Designing a nanobody against an HPt domain-containing protein

The target is an HPt domain-containing protein from Kordiimonas sediminis.

Target sequence: MLDLRQSATVQQLISDVGEDAFLMLSEALIAEIQNAQQSLPRYLADKDWHMLEVDAHAMKSAARSFGAEALADACLDLEKYGQSSGTDGDAKAILNTFDTAAVETLNAIKKL

Starting nanobody, numbered sequentially along the chain: EVQLVESGGGLVQAGGFLRLSCELRGSISSRGGAAWFRQAPGKEREFVAGMNYITQYAEFVKGRFTISRDNAKSTVYLQMSSLKPEDTAIYFCARGAGFVVRFSEGDFDYWGRGTQVTVSS

Predicted structure:
């Protein structure tokens, strides 16, 4: 089970900005993940490789800022898939991994 | 291809004001964090102001500068007032691909080439 408070990344973030700001930023991350859950599958289905790459890159960066490494890794694979114009990897497997990691990360944020 | 273009710098007298602009050319997420950094001659680049879902300012500029953005124009601004000779520096715009939770140089993916601000006494 993912526990964000045990992440060195999150511990450093809390030390830097304080608990109240950290919780506000975690709510923002929920919104970013929920937006990505809608947009990344749509861009993939529409074969909009440019926007798939752009939004996957952005979601990867946000996930890493919170130590959500499984989500970041899944977004990296989506980014690479877009960069290859849909030739580097298995689209169904990559999207399924992303969905699983997104749900796991959202659940972990809720336990903060 | 992403490019950040700063403008609005120049020479101004102490006590004056300037508005710096940073236009995004290209496609990145509009939800990405944005910041201004500055570098005076012989000094290290330092954080000035940044925004994501919250806005932060370096201690030395608190109350004198305001960061803002206009997503319709893909532009971030730094409104500078009560300028001092110590504010003389090259001002750089920075953007993250996603939202940015800390405002260190390593947290930004894209950088402009800078715009010179010179404050005379």
């Amino acid at each position: 089970m993912l526990d964000l408070r045990q992440s060195a990344t999150v511990q450093q973030l809390i030390s830097d900005v304080g608990e109240d700001a950290f919780l506000m930023l975690s709510e923002a991350l929920i919104a970013e993940i929920q937006n990505a859950q809608q947009s990344l599958p749509r861009y993939l289905a529409d074969k909009d490789w440019h926007m798939l790459e752009v939004d996957a890159h952005a979601m990867k960066s946000a996930a890493r800022s919170f130590g959500a490494e499984a989500l970041a890794d899944a977004c990296l694979d989506l980014e690479k898939y877009g960069q290859s114009s849909g030739t580097d990897g298995d689209a169904k497997a990559i999207l399924n991994t992303f969905d699983t990691a997104a749900v796991e990360t959202l659940n972990a944020i809720k336990k903060l | 291809e992403v490019q950040l273009v700063e403008s609005g710098g120049g020479l101004v007298q102490a006590g004056g004001f300037l508005r710096l602009s940073c236009e995004l050319r290209g496609s990145i997420s509009s939800r990405g964090g944005a910041a201004w950094f500055r570098q005076a001659p012989g000094k290290e680049r330092e954080f000035v102001a940044g925004m994501n879902y919250i806005t932060q300012y370096a201690e030395f500029v608190k109350g004198r500068f305001t960061i803002s953005r206009d997503n319709a124009k893909s532009t971030v601004y730094l409104q500078m007032s009560s300028l001092k000779p110590e504010d003389t520096a090259i001002y750089f715009c920075a953007r993250g691909a996603g939202f940015v939770v800390r405002f260190s140089e390593g947290d930004f993916d894209y950088w402009g080439r800078g715009t010179q601000v010179t404050v005379s006494s």

All structures and outcomes below are computed predictions, and none has been tested by experiment.

1. The first variant carries Ile54Leu in CDR2 and Phe99Met in CDR3, and it is a better predicted binder than the starting nanobody. Ile54 only grazes the target's Met24, whereas leucine, which branches farther from the backbone, rests against it. Met99 keeps the phenylalanine's contacts with target Leu29, Glu32, Ala62 and Phe66, and also reaches Leu25 and Ala28. A flexible, nonpolar chain may fit well among these largely hydrophobic helical residues, though either mutation could supply the gain. This variant becomes the template, the best design so far, on which further mutations are made.

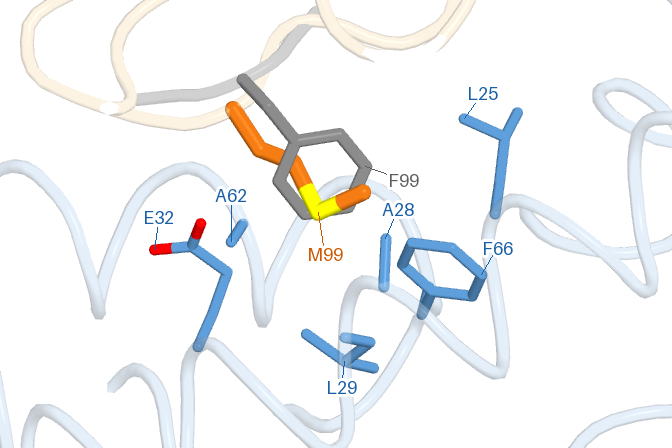
Phe99Met beside target Leu25, Ala28, Leu29, Glu32, Ala62 and Phe66, with the old side chain in gray, the new one in orange and the target's residues in blue. Throughout, dashed lines are the polar contacts of just the one model drawn; the text follows the consensus of the predictions, so the two can differ.

2. Ser29Leu and Arg31Ile, both in CDR1, give a poorer predicted binder. In the template, Ser29 lies at the fringe of the target's Val54, Asp55 and Ala58, while Arg31 lies against target Glu32 and forms a salt bridge with it. The variant cannot be placed reliably on the target, so its contacts are unknown. Isoleucine has no charge to pair with a glutamate, which makes loss of the salt bridge a plausible cause. The template is kept.

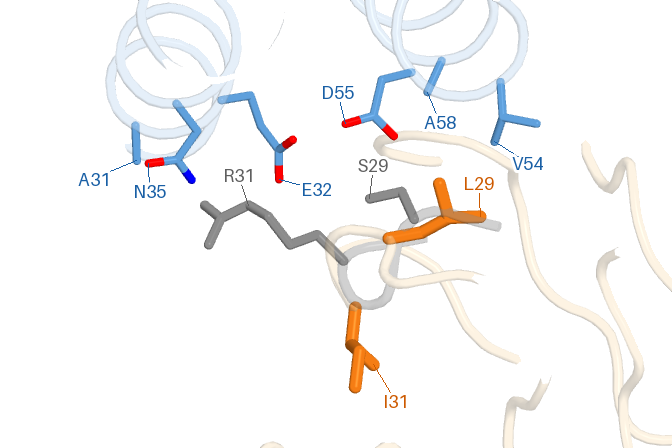
Ser29Leu and Arg31Ile, with target Glu32, Asn35, Val54, Asp55 and Ala58.

3. With Gly98Leu and Met99Asn in CDR3, the nanobody is a far poorer predicted binder, and its position on the target is uncertain. Gly98 just brushes the target's Ala58, where a leucine may not have room. Asparagine is shorter than methionine and polar, so it seems ill suited to the surface around target Leu25, Leu29 and Phe66. Both mutations are discarded.

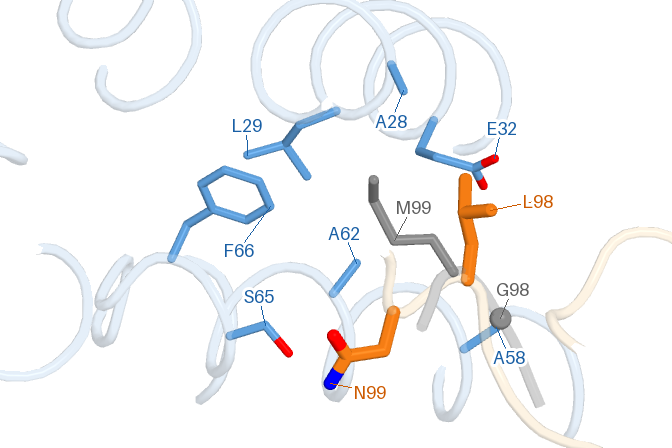
Gly98Leu and Met99Asn, with the variant laid onto the template's pose, near target Leu29, Glu32, Ala58, Ala62 and Phe66.

4. Pairing Ser27Leu in CDR1 with Gly98Tyr produces a poorer predicted binder than the template. The original Ser27 touches the target's His50, and Gly98 lies close to target Ala58, but no dependable arrangement emerges for their replacements. This is another setback involving a large residue at position 98. The loop may need the small size or backbone freedom of glycine, although the mutation at 27 could also contribute. The template stands.

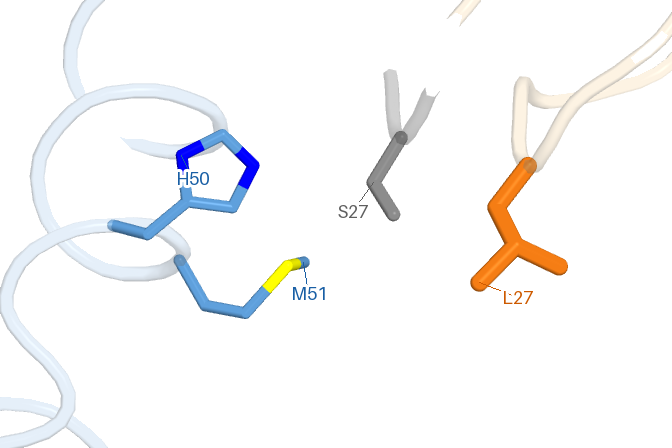
Ser27Leu near target His50 and Met51.

5. The variant with Arg31Phe and Tyr53Met is a poorer predicted binder. Both original residues engage the target's Glu32, Arg31 through its salt bridge and Tyr53, in CDR2, through a hydrogen bond. Tyr53 also leans on target Ala28. The new complex is too uncertain to read, but neither nonpolar replacement can offer those polar interactions, so the glutamate may be left without a partner. Neither mutation is kept.

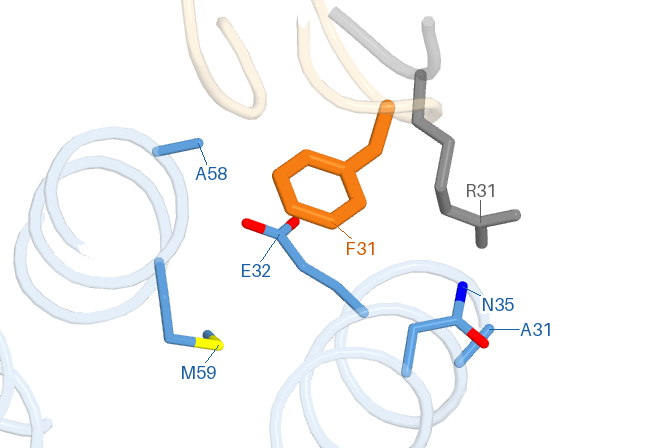
Arg31Phe near target Ala31, Glu32, Asn35, Ala58 and Met59.

6. Arg31Ser together with Met99Ile makes a poorer predicted binder, for which no clear binding mode is found. Serine is polar, but it lacks the length and charge that let Arg31 pair with target Glu32. Isoleucine is hydrophobic, but it branches near the backbone and may not follow methionine's path between target Leu25, Leu29 and Phe66. Aliphatic, aromatic and small polar replacements for Arg31 have now all accompanied a decline, which suggests that its charge matters. The template is unchanged.

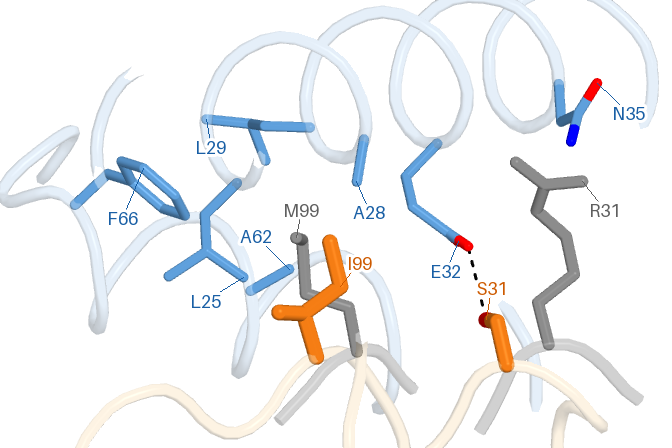
Arg31Ser and Met99Ile among target Leu25, Leu29, Glu32, Asn35, Ala62 and Phe66.

7. Ser27His and Ala97Tyr leave the nanobody about as good a predicted binder as the template. His27 has no lasting contact with the target, where Ser27 touches His50. In CDR3, Ala97 sits against target His57 and Ala58, but the much larger tyrosine lies along Met51, Val54 and Asp55 and hydrogen-bonds to Tyr43. Elsewhere, the nanobody's Val101 loses target Leu25, and its Arg102 no longer rests against target Asp16. The gains and losses appear to cancel, and the template is retained.

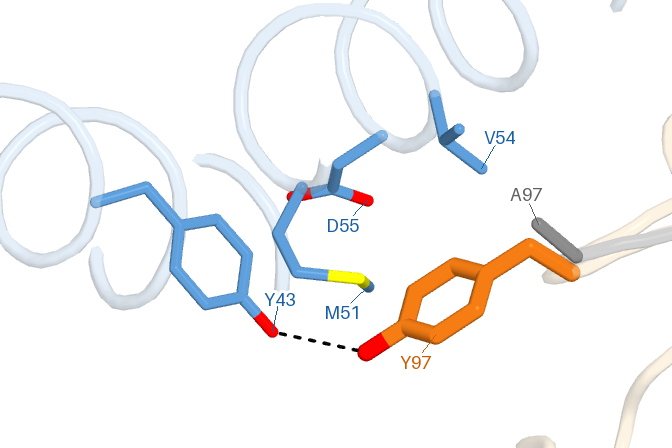
Ala97Tyr, with the template laid onto the variant's pose, beside target Tyr43, Met51, Val54 and Asp55.

8. A far poorer predicted binder results from Ala97Thr and Val101Leu in CDR3. In the template, Ala97 meets target His57 and Ala58, and Val101 nestles among target Leu13, Leu25, Ser65 and Phe66. The variant has no trustworthy modelled complex. Threonine's branch next to the backbone may crowd the target helix or distort the loop, and leucine, though hydrophobic like valine, has a different shape. Their effects cannot be separated, and both are dropped.

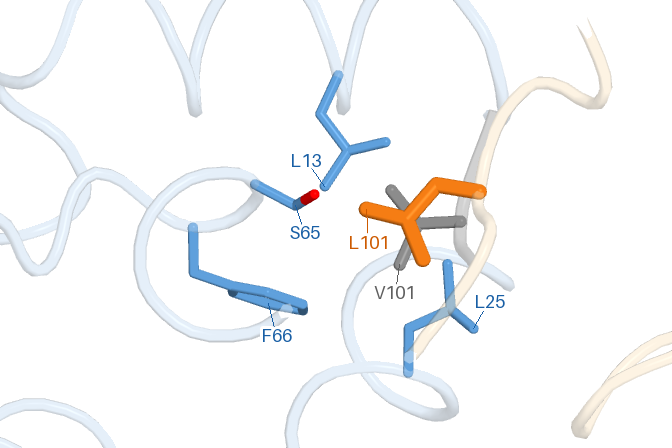
Val101Leu beside target Leu13, Leu25, Ser65 and Phe66.

9. Combining Ala97Thr with Asp107Gly, also in CDR3, gives a far poorer predicted binder, again without a well-defined placement. Asp107 makes only glancing contact with the target's Ser65, so little direct contact is at stake, although glycine could loosen the loop. Suspicion falls on the threonine, which this variant shares with the previous one and which replaces a snug methyl group beside target His57 and Ala58. The template stays.

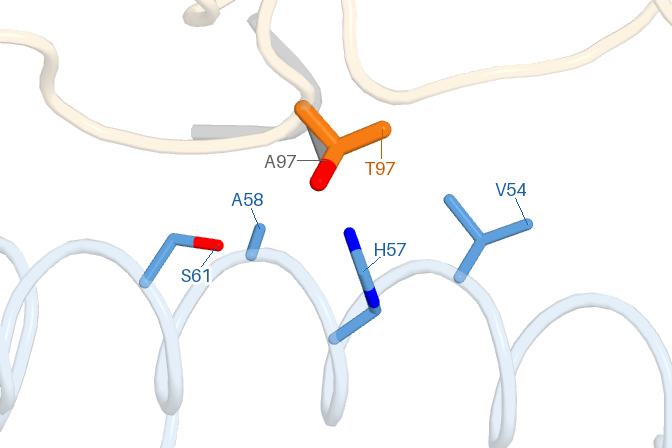
Ala97Thr near target Val54, His57, Ala58 and Ser61.

10. The variant bearing Tyr53Lys and Val101Phe is a better predicted binder. Lys53 keeps the contact with target Ala28 but gives up the hydrogen bond to Glu32, so that bond is evidently dispensable here. Phe101 retains valine's contacts with target Leu13, Leu25, Ser65 and Phe66 and extends to Leu29 and Ala62. Meanwhile the nanobody's Met99 withdraws from target Glu32, Ala62 and Phe66. The broad ring seems to take over part of this hydrophobic patch and may fill it better, though the lysine could help too. This variant is the new template.

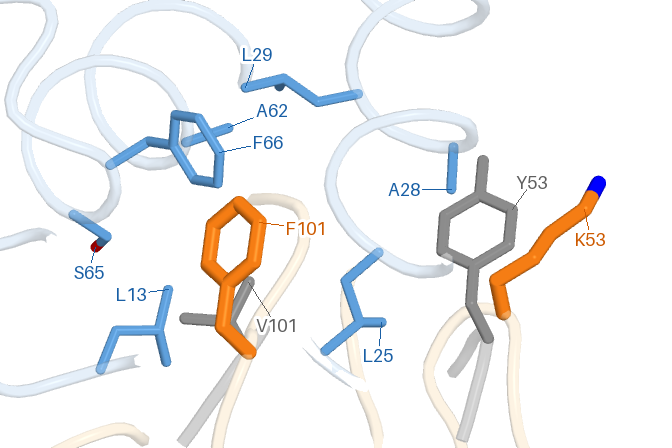
Val101Phe and Tyr53Lys, with target Leu13, Leu25, Ala28, Leu29, Ala62, Ser65 and Phe66.

11. Leu54Pro and Ala97Ile yield a far poorer predicted binder, whose contacts cannot be assigned with confidence. In the template, Leu54 lies on the target's Met24 and Ala97 on its His57. Proline shortens the reach of position 54 and constrains the CDR2 backbone. Isoleucine, like threonine, branches at the beta carbon. Since the variant with tyrosine at 97 holds its ground, that branching is a likelier problem than size alone. Both mutations are set aside.

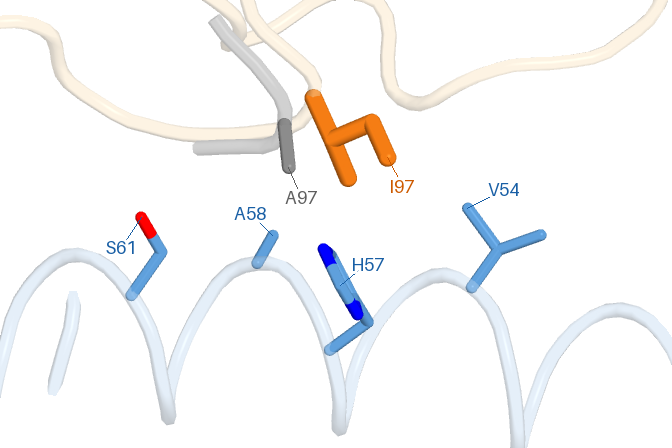
Ala97Ile near target Val54, His57, Ala58 and Ser61.

12. Introducing Gly96Ser and Asp107Tyr into CDR3 makes the nanobody a better predicted binder. Neither glycine nor serine at 96 touches the target consistently, and Asp107 does not in this template. Tyr107, however, lies against target Arg64 and Ser65, plausibly because a flat ring suits the long arm of an arginine. Other contacts shift as well. The nanobody's Gln56 gains target Val17, Met99 regains Glu32 but loses Leu25, Phe101 trades Leu13 for Ala28, and Ala97 leaves His57. The tyrosine offers the more direct explanation, but the serine may help to shape the loop. The variant takes over as the template.

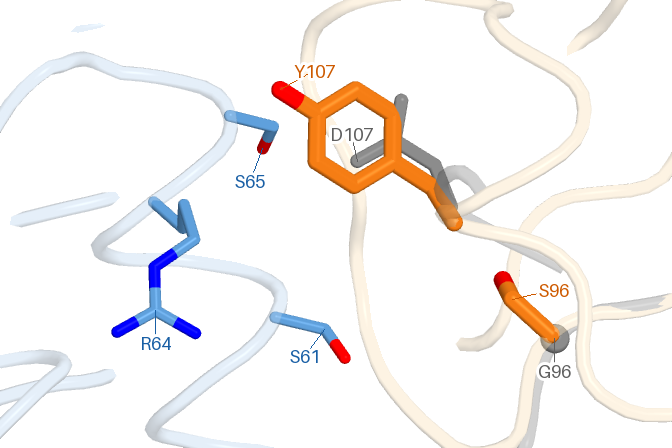
Asp107Tyr and Gly96Ser, with the preceding template laid onto the variant's pose, near target Ser61, Arg64 and Ser65.

13. With Leu54Ile and Phe101Leu, the variant is a far poorer predicted binder. Leu54 now spans target Ala21, Met24 and Leu25, and isoleucine exchanges these for Val17. Leu101 preserves the backbone hydrogen bond to target Ser65 and the contacts with Leu25 and Phe66, and it picks up Leu13. It no longer lies against Ala28, Leu29, Ala62 or Ser65 as the ring does. Both mutations conserve hydrophobic character, so shape and coverage probably account for the decline. The template is kept.

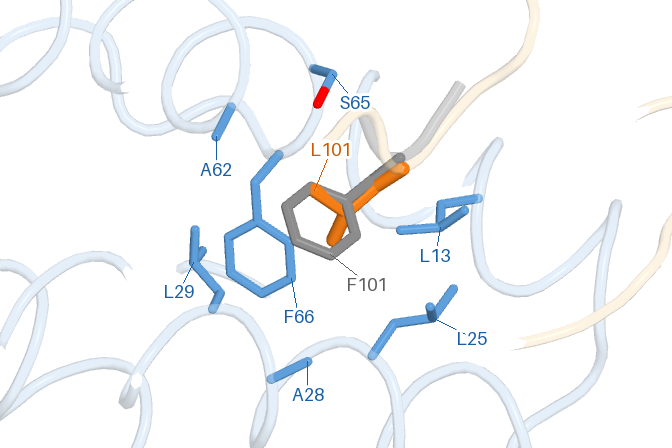
Phe101Leu among target Leu13, Leu25, Ala28, Leu29, Ala62, Ser65 and Phe66.

14. Phe101Tyr and Arg102Tyr together give a far poorer predicted binder, with no reliable position on the target. Tyrosine adds only a hydroxyl to Phe101, but burying that polar group near target Leu25, Leu29 and Phe66 could be costly. Arg102 rests against target Gln12 in the template and forms a salt bridge with Asp16 in the starting design. Replacing its flexible, charged chain with a ring may also do harm. Neither mutation is carried forward.

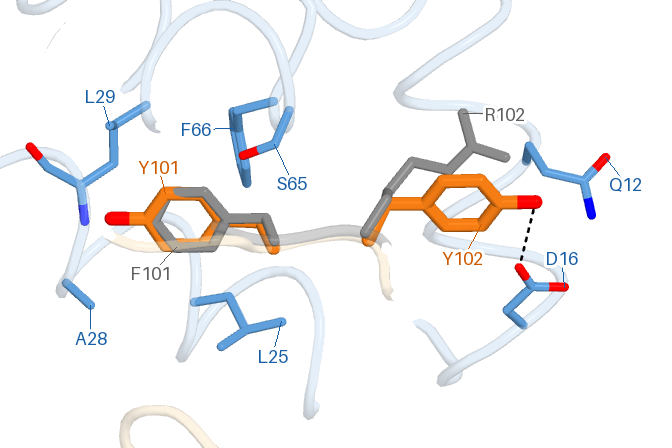
Phe101Tyr and Arg102Tyr, with target Gln12, Asp16, Leu25, Leu29, Ser65 and Phe66.

15. The nanobody carrying Phe101Leu and Tyr107Val is a far poorer predicted binder, and its modelled complex is too doubtful to interpret. The mutations remove the ring that covers the patch around target Leu25, Leu29 and Phe66, along with the ring that lies on target Arg64 and Ser65. Smaller aliphatic side chains probably cannot cover the same ground. Leucine at 101 has now accompanied a large decline with each of its partner mutations. The template remains in place.

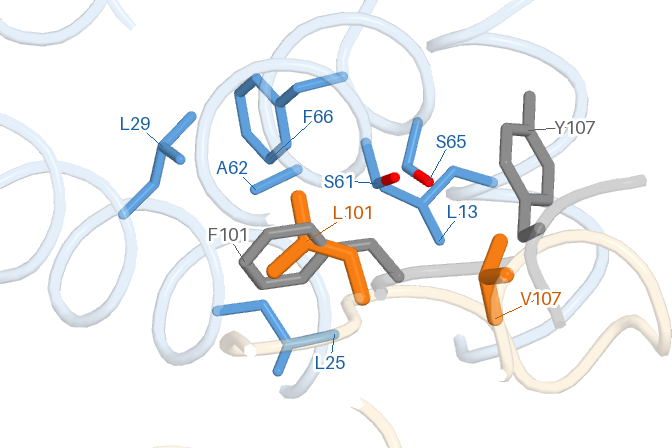
Phe101Leu and Tyr107Val near target Leu25, Leu29, Ser61, Ala62, Ser65 and Phe66.

16. Arg102Lys and Phe108Leu, both in CDR3, produce a better predicted binder. Lysine keeps the positive charge at 102, but gives up the contact with target Gln12 and only skims Ser65. Neither phenylalanine nor leucine at 108 makes a persistent contact with the target. The nanobody's Val100 newly touches target Ser61, which may reflect a small adjustment of the loop, but the contacts do not clearly explain the gain. Both mutations are kept.

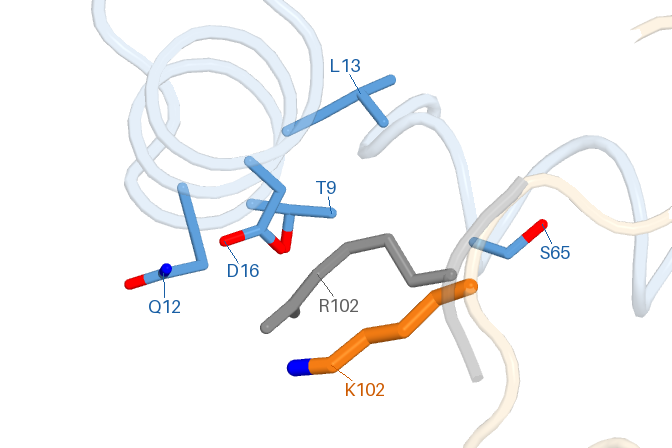
Arg102Lys near target Thr9, Gln12, Leu13, Asp16 and Ser65.

Variant 16 is the best design overall and a far better predicted binder than the starting nanobody, with a confidently modelled interface. It carries Tyr53Lys, Ile54Leu, Gly96Ser, Phe99Met, Val101Phe, Arg102Lys, Asp107Tyr and Phe108Leu.

Final sequence: EVQLVESGGGLVQAGGFLRLSCELRGSISSRGGAAWFRQAPGKEREFVAGMNKLTQYAEFVKGRFTISRDNAKSTVYLQMSSLKPEDTAIYFCARSAGMVFKFSEGYLDYWGRGTQVTVSS

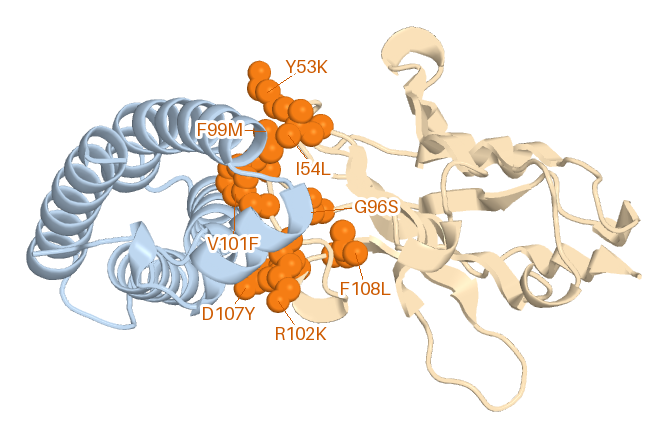
The whole final complex, with the target in pale blue, the nanobody in pale orange and the side chains that differ from the start as orange spheres.

The mutations all come in pairs, so the preferences at single positions are inferences. Above all, the predictions favor a nonpolar aromatic ring at nanobody position 101. Phenylalanine there covers target Leu25, Ala28, Leu29, Ala62 and Phe66, while its backbone hydrogen-bonds to Ser65. They also favor another ring, Tyr107, along target Ser61, Arg64 and Ser65, and a long, positively charged side chain, Arg31, paired with target Glu32. Leucine at 54 suits target Ala21 and Leu25, and the flexible Met99 ends up against target Glu32. The interface is completed by the nanobody's Lys53 on target Ala28, Gln56 on Val17, Val100 on Ser61, and Asp109, which hydrogen-bonds to His57.

The predictions disfavor uncharged residues at 31, isoleucine or proline in place of Leu54, beta-branched residues at 97, bulk at 98, asparagine or isoleucine at 99, leucine or tyrosine at 101, and glycine or valine at 107. What they favor is a hydrophobic center closely matched in shape to the target's helices, with the salt bridge to Glu32 preserved at its edge.